Client: The target is the molybdate transport system regulatory protein from Pseudomonadota.

Target sequence: MHRLDLKIRLHCGADIAIGPGKADLLEAIRQTGSISAAARSLGMSYRRAWLLVETMNRCFKEPLVTTLAGGRHGGGTQLTEVGVHVLRRYRDLCDQALAAVQDGLDDLGALLADPTR

Starting minibinder: PPPLSRSLSPEERARYIAMAQHFLRGVPPTEEFAEEEEESYSLDEVVAYLEAPDDDDDDDDGGRMTEEERRAQDAKLRRMFQALLAFFEEEERQ

Structure prediction before any mutation:
Amino acid sequence: MHRLDLKIRLHCGADIAIGPGKADLLEAIRQTGSISAAARSLGMSYRRAWLLVETMNRCFKEPLVTTLAGGRHGGGTQLTEVGVHVLRRYRDLCDQALAAVQDGLDDLGALLADPTR
Amino acid sequence: PPPLSRSLSPEERARYIAMAQHFLRGVPPTEEFAEEEEESYSLDEVVAYLEAPDDDDDDDDGGRMTEEERRAQDAKLRRMFQALLAFFEEEERQ
């Protein structure tokens, strides 16, 4: 069986506002409450994770990620309502796109060599 | 004055402070890298590191750091952020 890897990027000028990596980072932040913990879970440097958050917050009309007072470990990092909405809509968009190309993918898959080689 | 020949804008200063504070609150020091030398970093060295180009391909495949590499990078970054905040605190006292 073959797998399709679909990578959709929404551009905002010279930046990428959201794509696969930024979506994964938003999910990790939601789960961990911390940019540093999210970066750790993704095998990503803290510097890169911070820069990706800055880019997302710059690209959207409202920030997707906020830091809140009271976090002793940096645990005051959360997705905003817009951030949760963007993550959900991006994932839905990717699911819809994958479903839309399934027939063509099946045709190409029939031309692929046996993966057991 | 730093070798960069320019003071940081208020926006740049706030950005670096926020970045440093979030890191230091969220990433505890580890004894694993406690053998750090008494290295001091200039503000210019820290800014150069933070502003170095990074490839924003927004791709989550391949090229992830090993856990050891990530921890080593965190230890280095901790030292740099501590130096950065110390520099700004000294500036405020003057």
């Amino acid at each position: 069986m073959h797998r399709l890897d679909l990578k959709i990027r929404l551009h905002c000028g010279a930046d990428i506002a959201i794509g696969p990596g930024k979506a994964d980072l938003l999910e990790a932040i939601r789960q961990t409450g911390s940019i540093s913990a999210a970066a750790r879970s993704l095998g990503m440097s803290y510097r890169r994770a911070w820069l990706l958050v800055e880019t997302m917050n710059r690209c959207f009309k409202e920030p997707l990620v906020t830091t809140l007072a009271g976090g002793r470990h940096g645990g005051g990092t959360q997705l905003t309502e817009v951030g949760v909405h963007v993550l959900r809509r991006y994932r839905d968009l990717c699911d819809q796109a994958l479903a839309a190309v399934q027939d063509g993918l099946d045709d190409l898959g029939a031309l692929l060599a046996d993966p057991t080689r | 004055p730093p070798p960069l020949s320019r003071s940081l804008s208020p926006e740049e200063r706030a950005r670096y402070i926020a970045m440093a504070q979030h890191f230091l609150r969220g990433v505890p020091p580890t004894e694993e890298f406690a053998e750090e030398e008494e290295e001091s970093y200039s503000l210019d060295e820290v800014v150069a590191y933070l502003e170095a180009p990074d490839d924003d391909d927004d791709d989550d495949d391949g090229g992830r750091m090993t856990e050891e590499e990530r921890r080593a990078q965190d230890a280095k970054l901790r030292r740099m952020f501590q130096a950065l905040l110390a520099f700004f605190e000294e500036e405020e006292r003057q």

Consultant: All the structures and binding effects we discuss are computed predictions, not measurements.

Client: Binder loop residue Met65 rests on target Ser45 and makes a backbone-to-backbone hydrogen bond with Gly43. Judge p.Met65His: does binding drop?

Consultant: Yes, it is predicted to drop, and the complex cannot be modelled reliably. Histidine could make the same backbone bond, so methionine's flexible, nonpolar side chain probably matters. The starting sequence remains our working design.

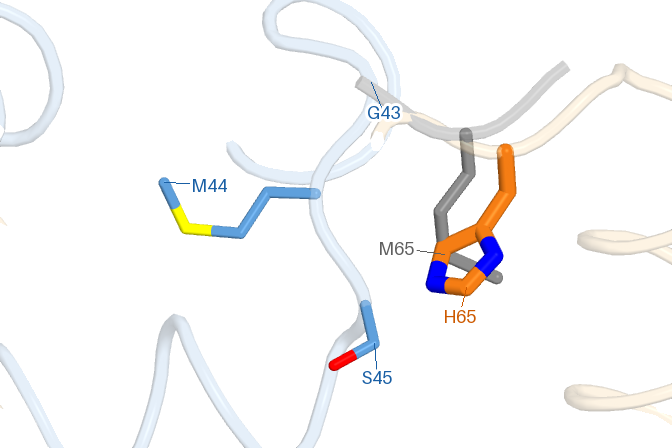
Binder p.Met65His beside target Gly43, Met44 and Ser45, with the old side chain gray, the new one orange and target residues blue. The close-ups each come from a single predicted structure, whose polar contacts are dashed; the text counts only contacts that most of the models share.

Client: In the binder's first helix, Gly26 hydrogen-bonds through its backbone to target Ser36. What would you anticipate from p.Gly26Asn?

Consultant: Essentially no change in predicted binding. Asparagine only grazes Ser36, while contacts elsewhere come and go. There seems to be room for a side chain, but the amide adds little, so we keep glycine.

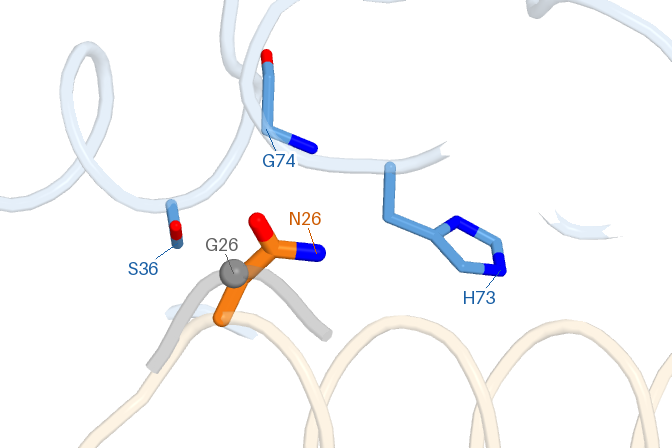
Binder p.Gly26Asn with target Ser36, His73 and Gly74.

Client: The backbone of Leu50, in the binder's second helix, bonds to target Arg47, and binder loop residue Arg64 brushes target Leu42 and Gly43. Would you expect p.Leu50Ala+p.Arg64Glu to help engagement?

Consultant: No, it should hinder it severely, and no dependable pose emerges. Shrinking leucine might loosen the helix that meets Arg47, or the charge reversal might disturb the loop. We cannot separate the two, and take neither.

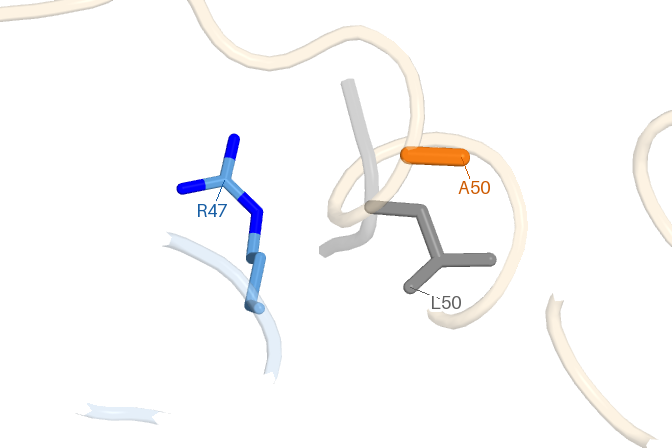
Binder p.Leu50Ala near target Arg47, overlaid on the working design's pose.

Client: Binder loop residue Asp58 nestles against target Ile16 and bonds to the backbones of Gly19, Gly21 and Lys22, while binder Gly26 bonds to target Ser36. Before I order p.Gly26Pro+p.Asp58Asn, does it hurt binding?

Consultant: No, it's predicted to be essentially neutral. Proline makes no lasting contact, and asparagine merely skims target Arg9, Ile16 and Arg48. However, binder Asp59 gains a backbone bond to target Gly21, so the acidic loop may compensate by shifting. The working design stands.

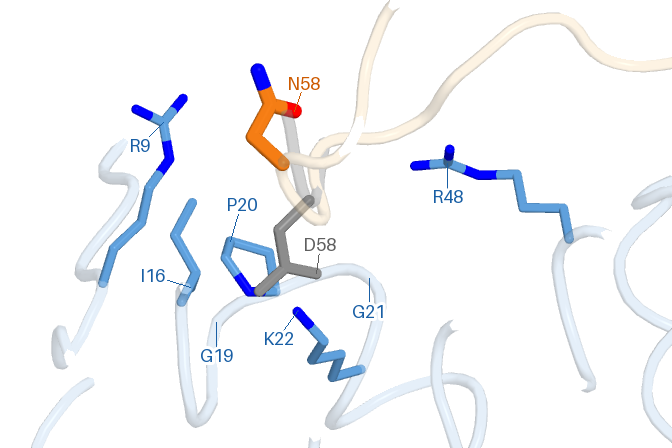
Binder p.Asp58Asn with target Arg9, Ile16, Gly19 through Lys22, and Arg48.

Client: Binder Tyr49 and Leu50 both hydrogen-bond to target Arg47 through their backbones. Judge p.Tyr49Glu+p.Leu50Gln: does binding drop?

Consultant: Yes, it drops sharply in the prediction, leaving no trustworthy pose. Glutamate might look attractive near an arginine, but these bonds depend on backbone placement. The original bulky side chains may hold the helix in position, so both stay.

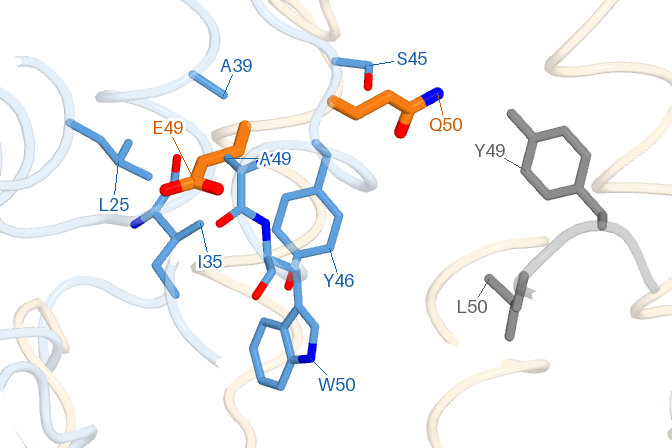
Binder p.Tyr49Glu+p.Leu50Gln overlaid on the working design's pose, with target residues including Ser45, Tyr46 and Trp50.

Client: Arg70, in the binder's third helix, lies against target Arg40, positive beside positive. What would you anticipate from p.Arg70Ala?

Consultant: Much the same computed binding. Alanine hardly reaches Arg40, which gains a salt bridge with binder Asp74, while two salt bridges from the acidic loop disappear. Relief from repulsion may be offset by lost contact. We leave this swap out.

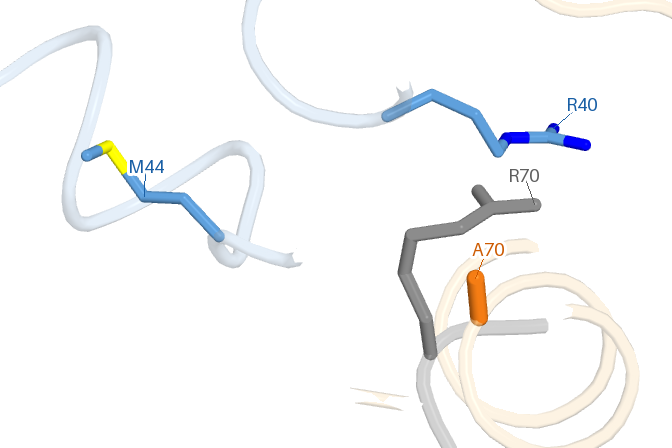
Binder p.Arg70Ala with target Arg40 and Met44.

Client: Binder Arg25, in the first helix, lightly touches target Gly71 through Gly74, and binder Tyr49 has its backbone bond to target Arg47. Would you expect p.Arg25Thr+p.Tyr49Arg to help?

Consultant: No, it should hinder engagement, and the binder's placement becomes uncertain. Another positive charge near Arg47 could be unwelcome, though losing Arg25's long reach could also matter. Neither swap is kept.

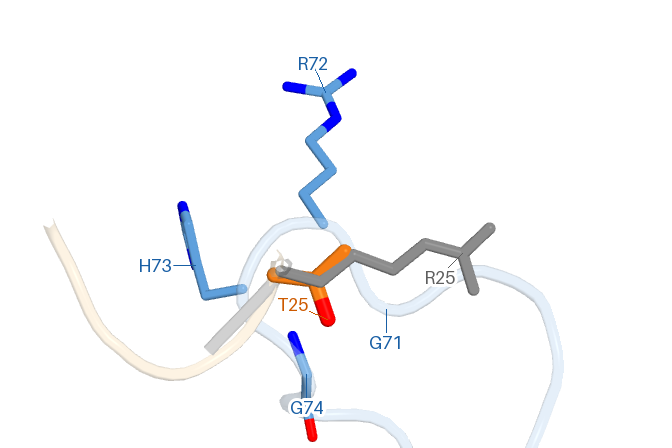
Binder p.Arg25Thr near target Gly71 through Gly74, overlaid on the working design's pose.

Client: Phe81, in the binder's third helix, sits against target Tyr46. Before p.Phe81Tyr goes on the order sheet, does it hurt binding?

Consultant: Yes, predicted binding suffers badly, with no credible pose. Tyrosine adds just a hydroxyl, which may be costly in nonpolar surroundings without a hydrogen-bond partner. Phenylalanine stays.

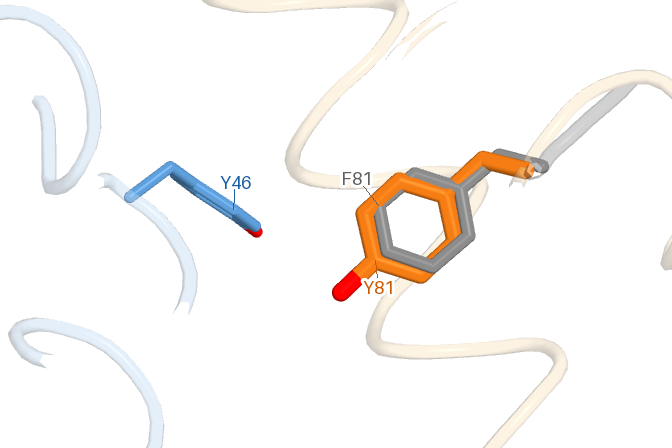
Binder p.Phe81Tyr near target Tyr46, overlaid on the working design's pose.

Client: Arg15, in the binder's first helix, leans on target Glu54 and forms a salt bridge with it. Judge p.Arg15Tyr: does binding drop?

Consultant: No, it holds steady in the prediction. Tyrosine lies against target Glu54 and Trp50 and hydrogen-bonds to the latter, apparently a fair trade for the salt bridge. With no gain, we retain arginine.

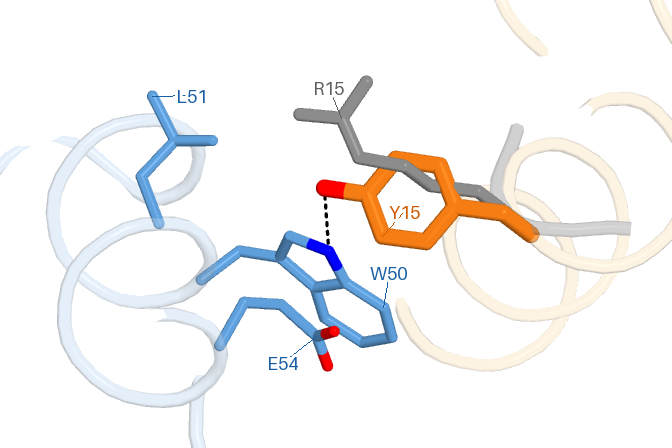
Binder p.Arg15Tyr with target Trp50, Leu51 and Glu54.

Client: Binder Gly26 has its backbone bond to target Ser36, and Gln73, in the binder's third helix, grazes target Ser45. What would you anticipate from p.Gly26Asp+p.Gln73Glu?

Consultant: A predicted improvement, making this the working design. Asp26 hydrogen-bonds to target Ser34 and to Ser36, including its backbone, and touches Gly74. Glu73 still only grazes Ser45. A carboxylate suits those hydroxyl and amide donors, but added negative charge could also suit this arginine-rich surface, so neither swap gets sole credit.

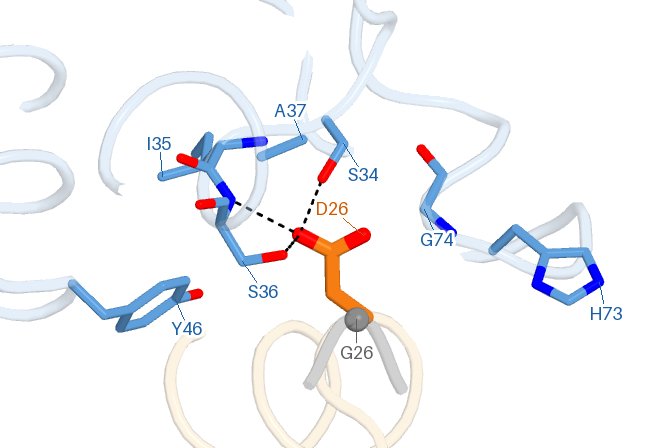
Binder p.Gly26Asp with target residues including Ser34, Ser36 and Gly74.

Client: Phe23, in the binder's first helix, presses on target Tyr46 and bonds to it through the backbone. Would you expect p.Phe23Arg to help?

Consultant: No, it should greatly hinder engagement. Arginine still touches Tyr46 and gains a hydrogen bond to target Ser36, but the backbone bond is gone. A flexible, charged chain is probably a poor substitute for the ring, which we keep.

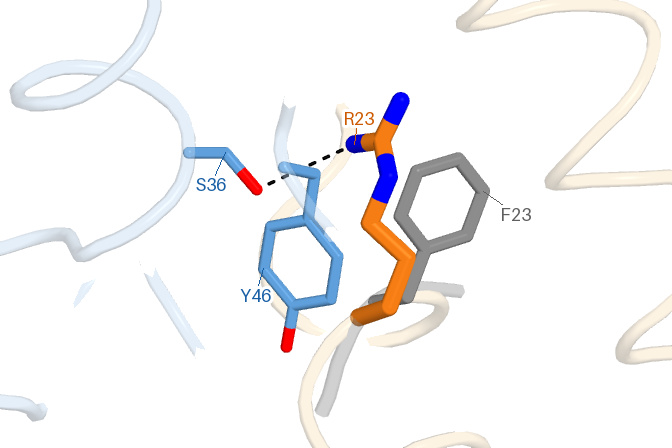
Binder p.Phe23Arg with target Ser36 and Tyr46.

Client: Binder Arg70 still faces the like charge of target Arg40. Before I order p.Arg70His, does it hurt binding?

Consultant: No, it's essentially neutral as modelled. Histidine rests on target Arg40 and Gly43, and binder Asp74 again pairs with Arg40. As with alanine, easing the repulsion seems insufficient here, so the working design is unchanged.

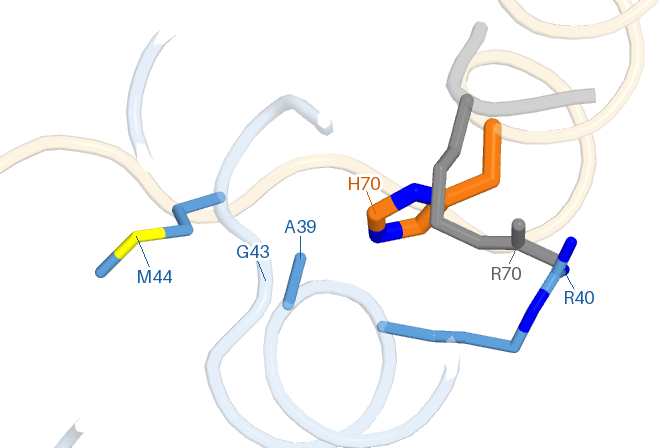
Binder p.Arg70His with target Ala39, Arg40, Gly43 and Met44.

Client: His22, in the binder's first helix, contacts target Ile35, Trp50 and Thr67 and hydrogen-bonds to Tyr46 and Thr77. Judge p.His22Val: does binding drop?

Consultant: No, it is predicted to climb, and valine joins the working design. It keeps only the Trp50 and Thr67 contacts, but binder Ala18 now meets target Trp50, and binder Met19 regains a backbone bond to target Tyr46. A compact nonpolar side chain may let the helix seat better, outweighing the lost hydrogen bonds.

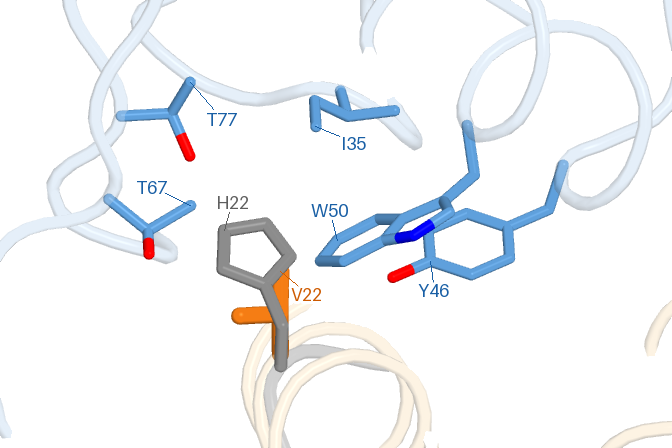
Binder p.His22Val with target Ile35, Tyr46, Trp50, Thr67 and Thr77.

Client: Binder loop residue Asp56 forms a salt bridge with target Lys22. What would you anticipate from p.Asp56Tyr?

Consultant: Essentially no predicted change. Tyrosine settles against target Arg48 and Leu52, while binder Asp57 gains a salt bridge with target Arg9. The loop seems able to exchange one set of contacts for another. We stay with aspartate.

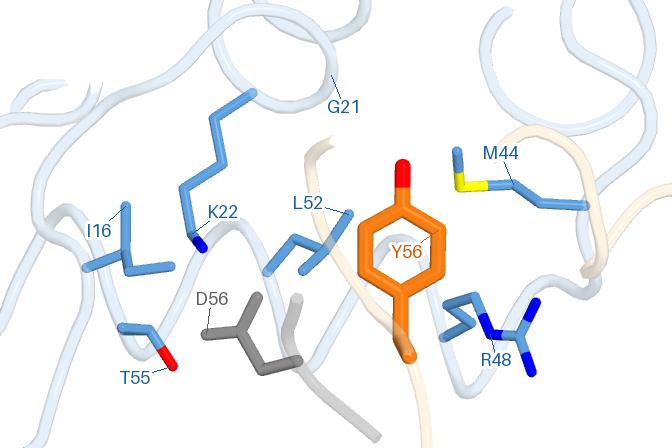
Binder p.Asp56Tyr with target residues including Lys22, Arg48 and Leu52.

Client: Binder Asp26 now only brushes target Ser34, Ser36, Gly74 and Gly75, while binder Asp58 bonds to the backbones of target Gly19, Gly21 and Lys22. Would you expect p.Asp26Asn+p.Asp58Glu to help?

Consultant: No, it should hinder engagement considerably. Asn26 grazes Ser36, and Glu58 is left with a backbone bond to target Arg48. Binder Phe23 and Leu50 also lose their backbone bonds to the target. Glutamate may be too long for its niche, but the earlier design with Asn58 lost those same niche bonds without a predicted penalty, and the missing charge at binder position 26 could contribute. Both aspartates stay.

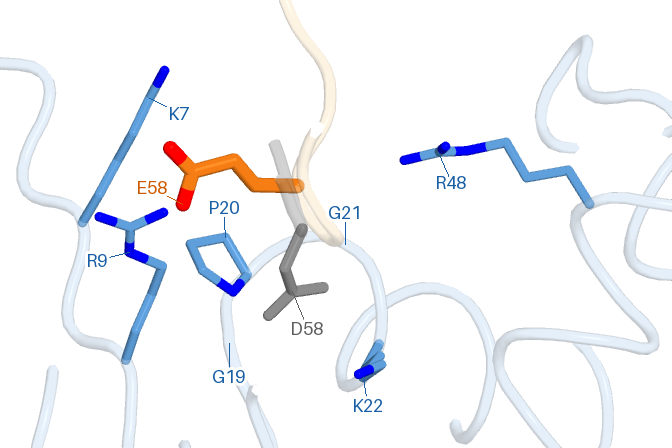
Binder p.Asp58Glu with target Lys7, Arg9, Gly19 through Lys22, and Arg48.

Client: Binder Phe81 still rests on target Tyr46. Before I order p.Phe81Tyr in this background, does it hurt binding?

Consultant: Yes, predicted binding suffers. Tyrosine maintains the Tyr46 contact, though binder Asp54 loses its salt bridge with target Arg47. The hydroxyl gains no bond to the target, consistent with a preference for a nonpolar ring. We keep phenylalanine.

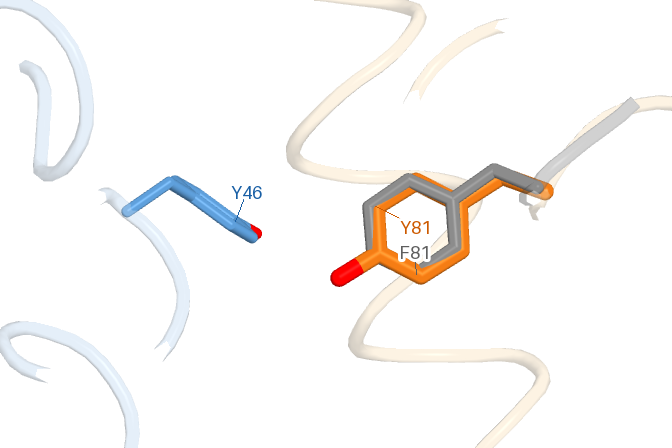
Binder p.Phe81Tyr with target Tyr46.

Client: Binder Arg70 remains against target Arg40. Judge p.Arg70His with Val22 in place: does binding drop?

Consultant: No, this time it climbs in the prediction, giving a new working design. Histidine again touches target Arg40 and Gly43. Elsewhere, binder Arg25 gains contact with target Gly76 and a hydrogen bond to Thr77, and binder Met65 reaches target Met44. Removing the repulsion may pay only once Val22 has reseated the first helix, though the local contacts don't explain the difference.

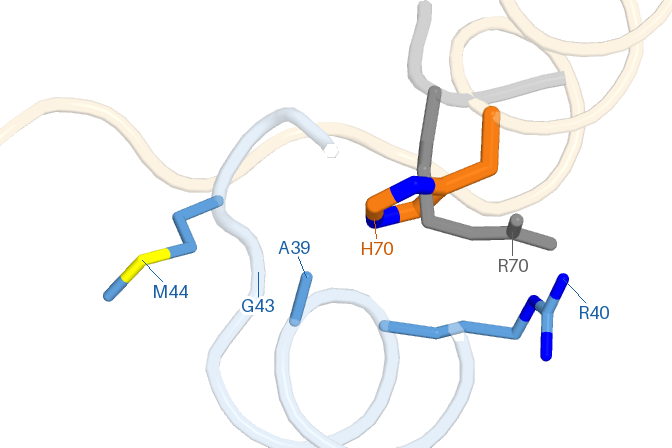
Binder p.Arg70His in the Val22 background, with target Ala39, Arg40, Gly43 and Met44.

Client: Binder Phe23 retains its ring contact and backbone bond with target Tyr46. What would you anticipate from p.Phe23Arg now?

Consultant: A steep predicted decline, with no reliable pose. Arginine fares badly in both backgrounds, suggesting that the packing around Tyr46 tolerates it poorly. Phe23 stays.

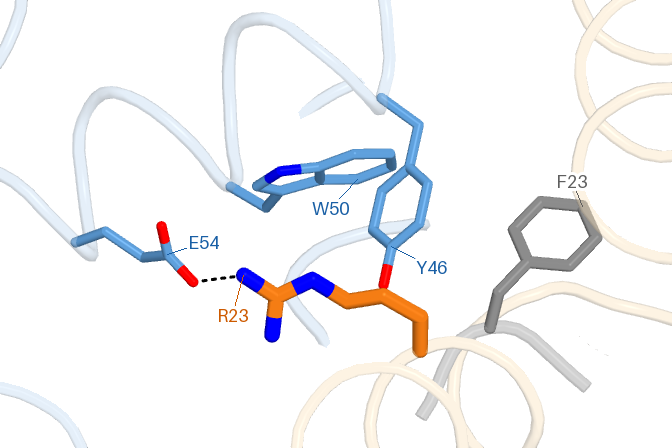
Binder p.Phe23Arg with target Tyr46, Trp50 and Glu54.

Client: Binder Asp26 has only glancing contact with target Ser34, Ile35, Ser36 and Thr77. Would you expect p.Asp26Ser to help?

Consultant: No, it should hinder engagement. Serine hydrogen-bonds to Ser36, but binder Arg25 loses its hold on target Gly76 and Thr77. Aspartate may help through its charge or by positioning that neighbor, so we retain it.

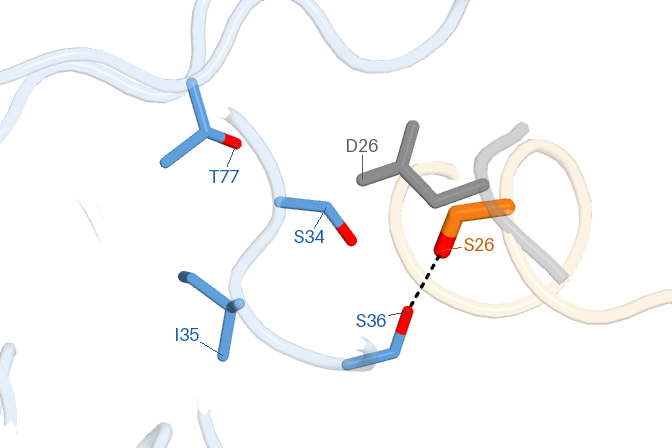
Binder p.Asp26Ser with target Ser34, Ile35, Ser36 and Thr77.

Client: Which design comes out best overall?

Consultant: The one carrying p.His22Val+p.Gly26Asp+p.Arg70His+p.Gln73Glu. It is predicted to bind far better than the start, with a confidently modelled interface.

Final sequence: PPPLSRSLSPEERARYIAMAQVFLRDVPPTEEFAEEEEESYSLDEVVAYLEAPDDDDDDDDGGRMTEEEHRAEDAKLRRMFQALLAFFEEEERQ

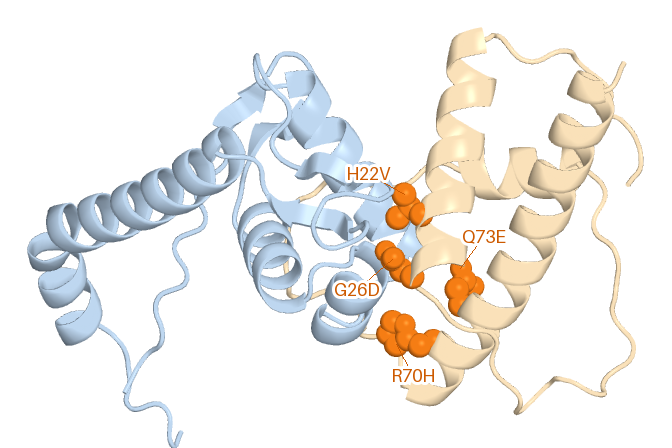
The final complex, with the target pale blue, the binder pale orange and side chains that differ from the start as orange spheres.

Client: What does this target want from a binder?

Consultant: The predictions favor nonpolar packing around target Tyr46 and Trp50, supplied by binder Ala18, Met19, Phe23, Leu77, Phe81 and a compact Val22. They also favor Met65 beside target Gly43 through Ser45, and keeping binder Tyr49 and Leu50, whose backbones engage target Arg47, although those two are only swapped in combinations.

An acidic binder loop complements target Lys7, Arg9, Lys22 and Arg48, with binder Asp58 tucked against target Gly19 through Lys22. Aspartate is preferred at binder position 26, and with Val22 present, histidine beats arginine opposite target Arg40. Binder positions 15 and 56 accept tyrosine without gain.

The predictions argue against arginine at binder position 23, tyrosine at 81, histidine at 65 and serine at 26, and against assuming that an extra hydrogen bond makes a better design.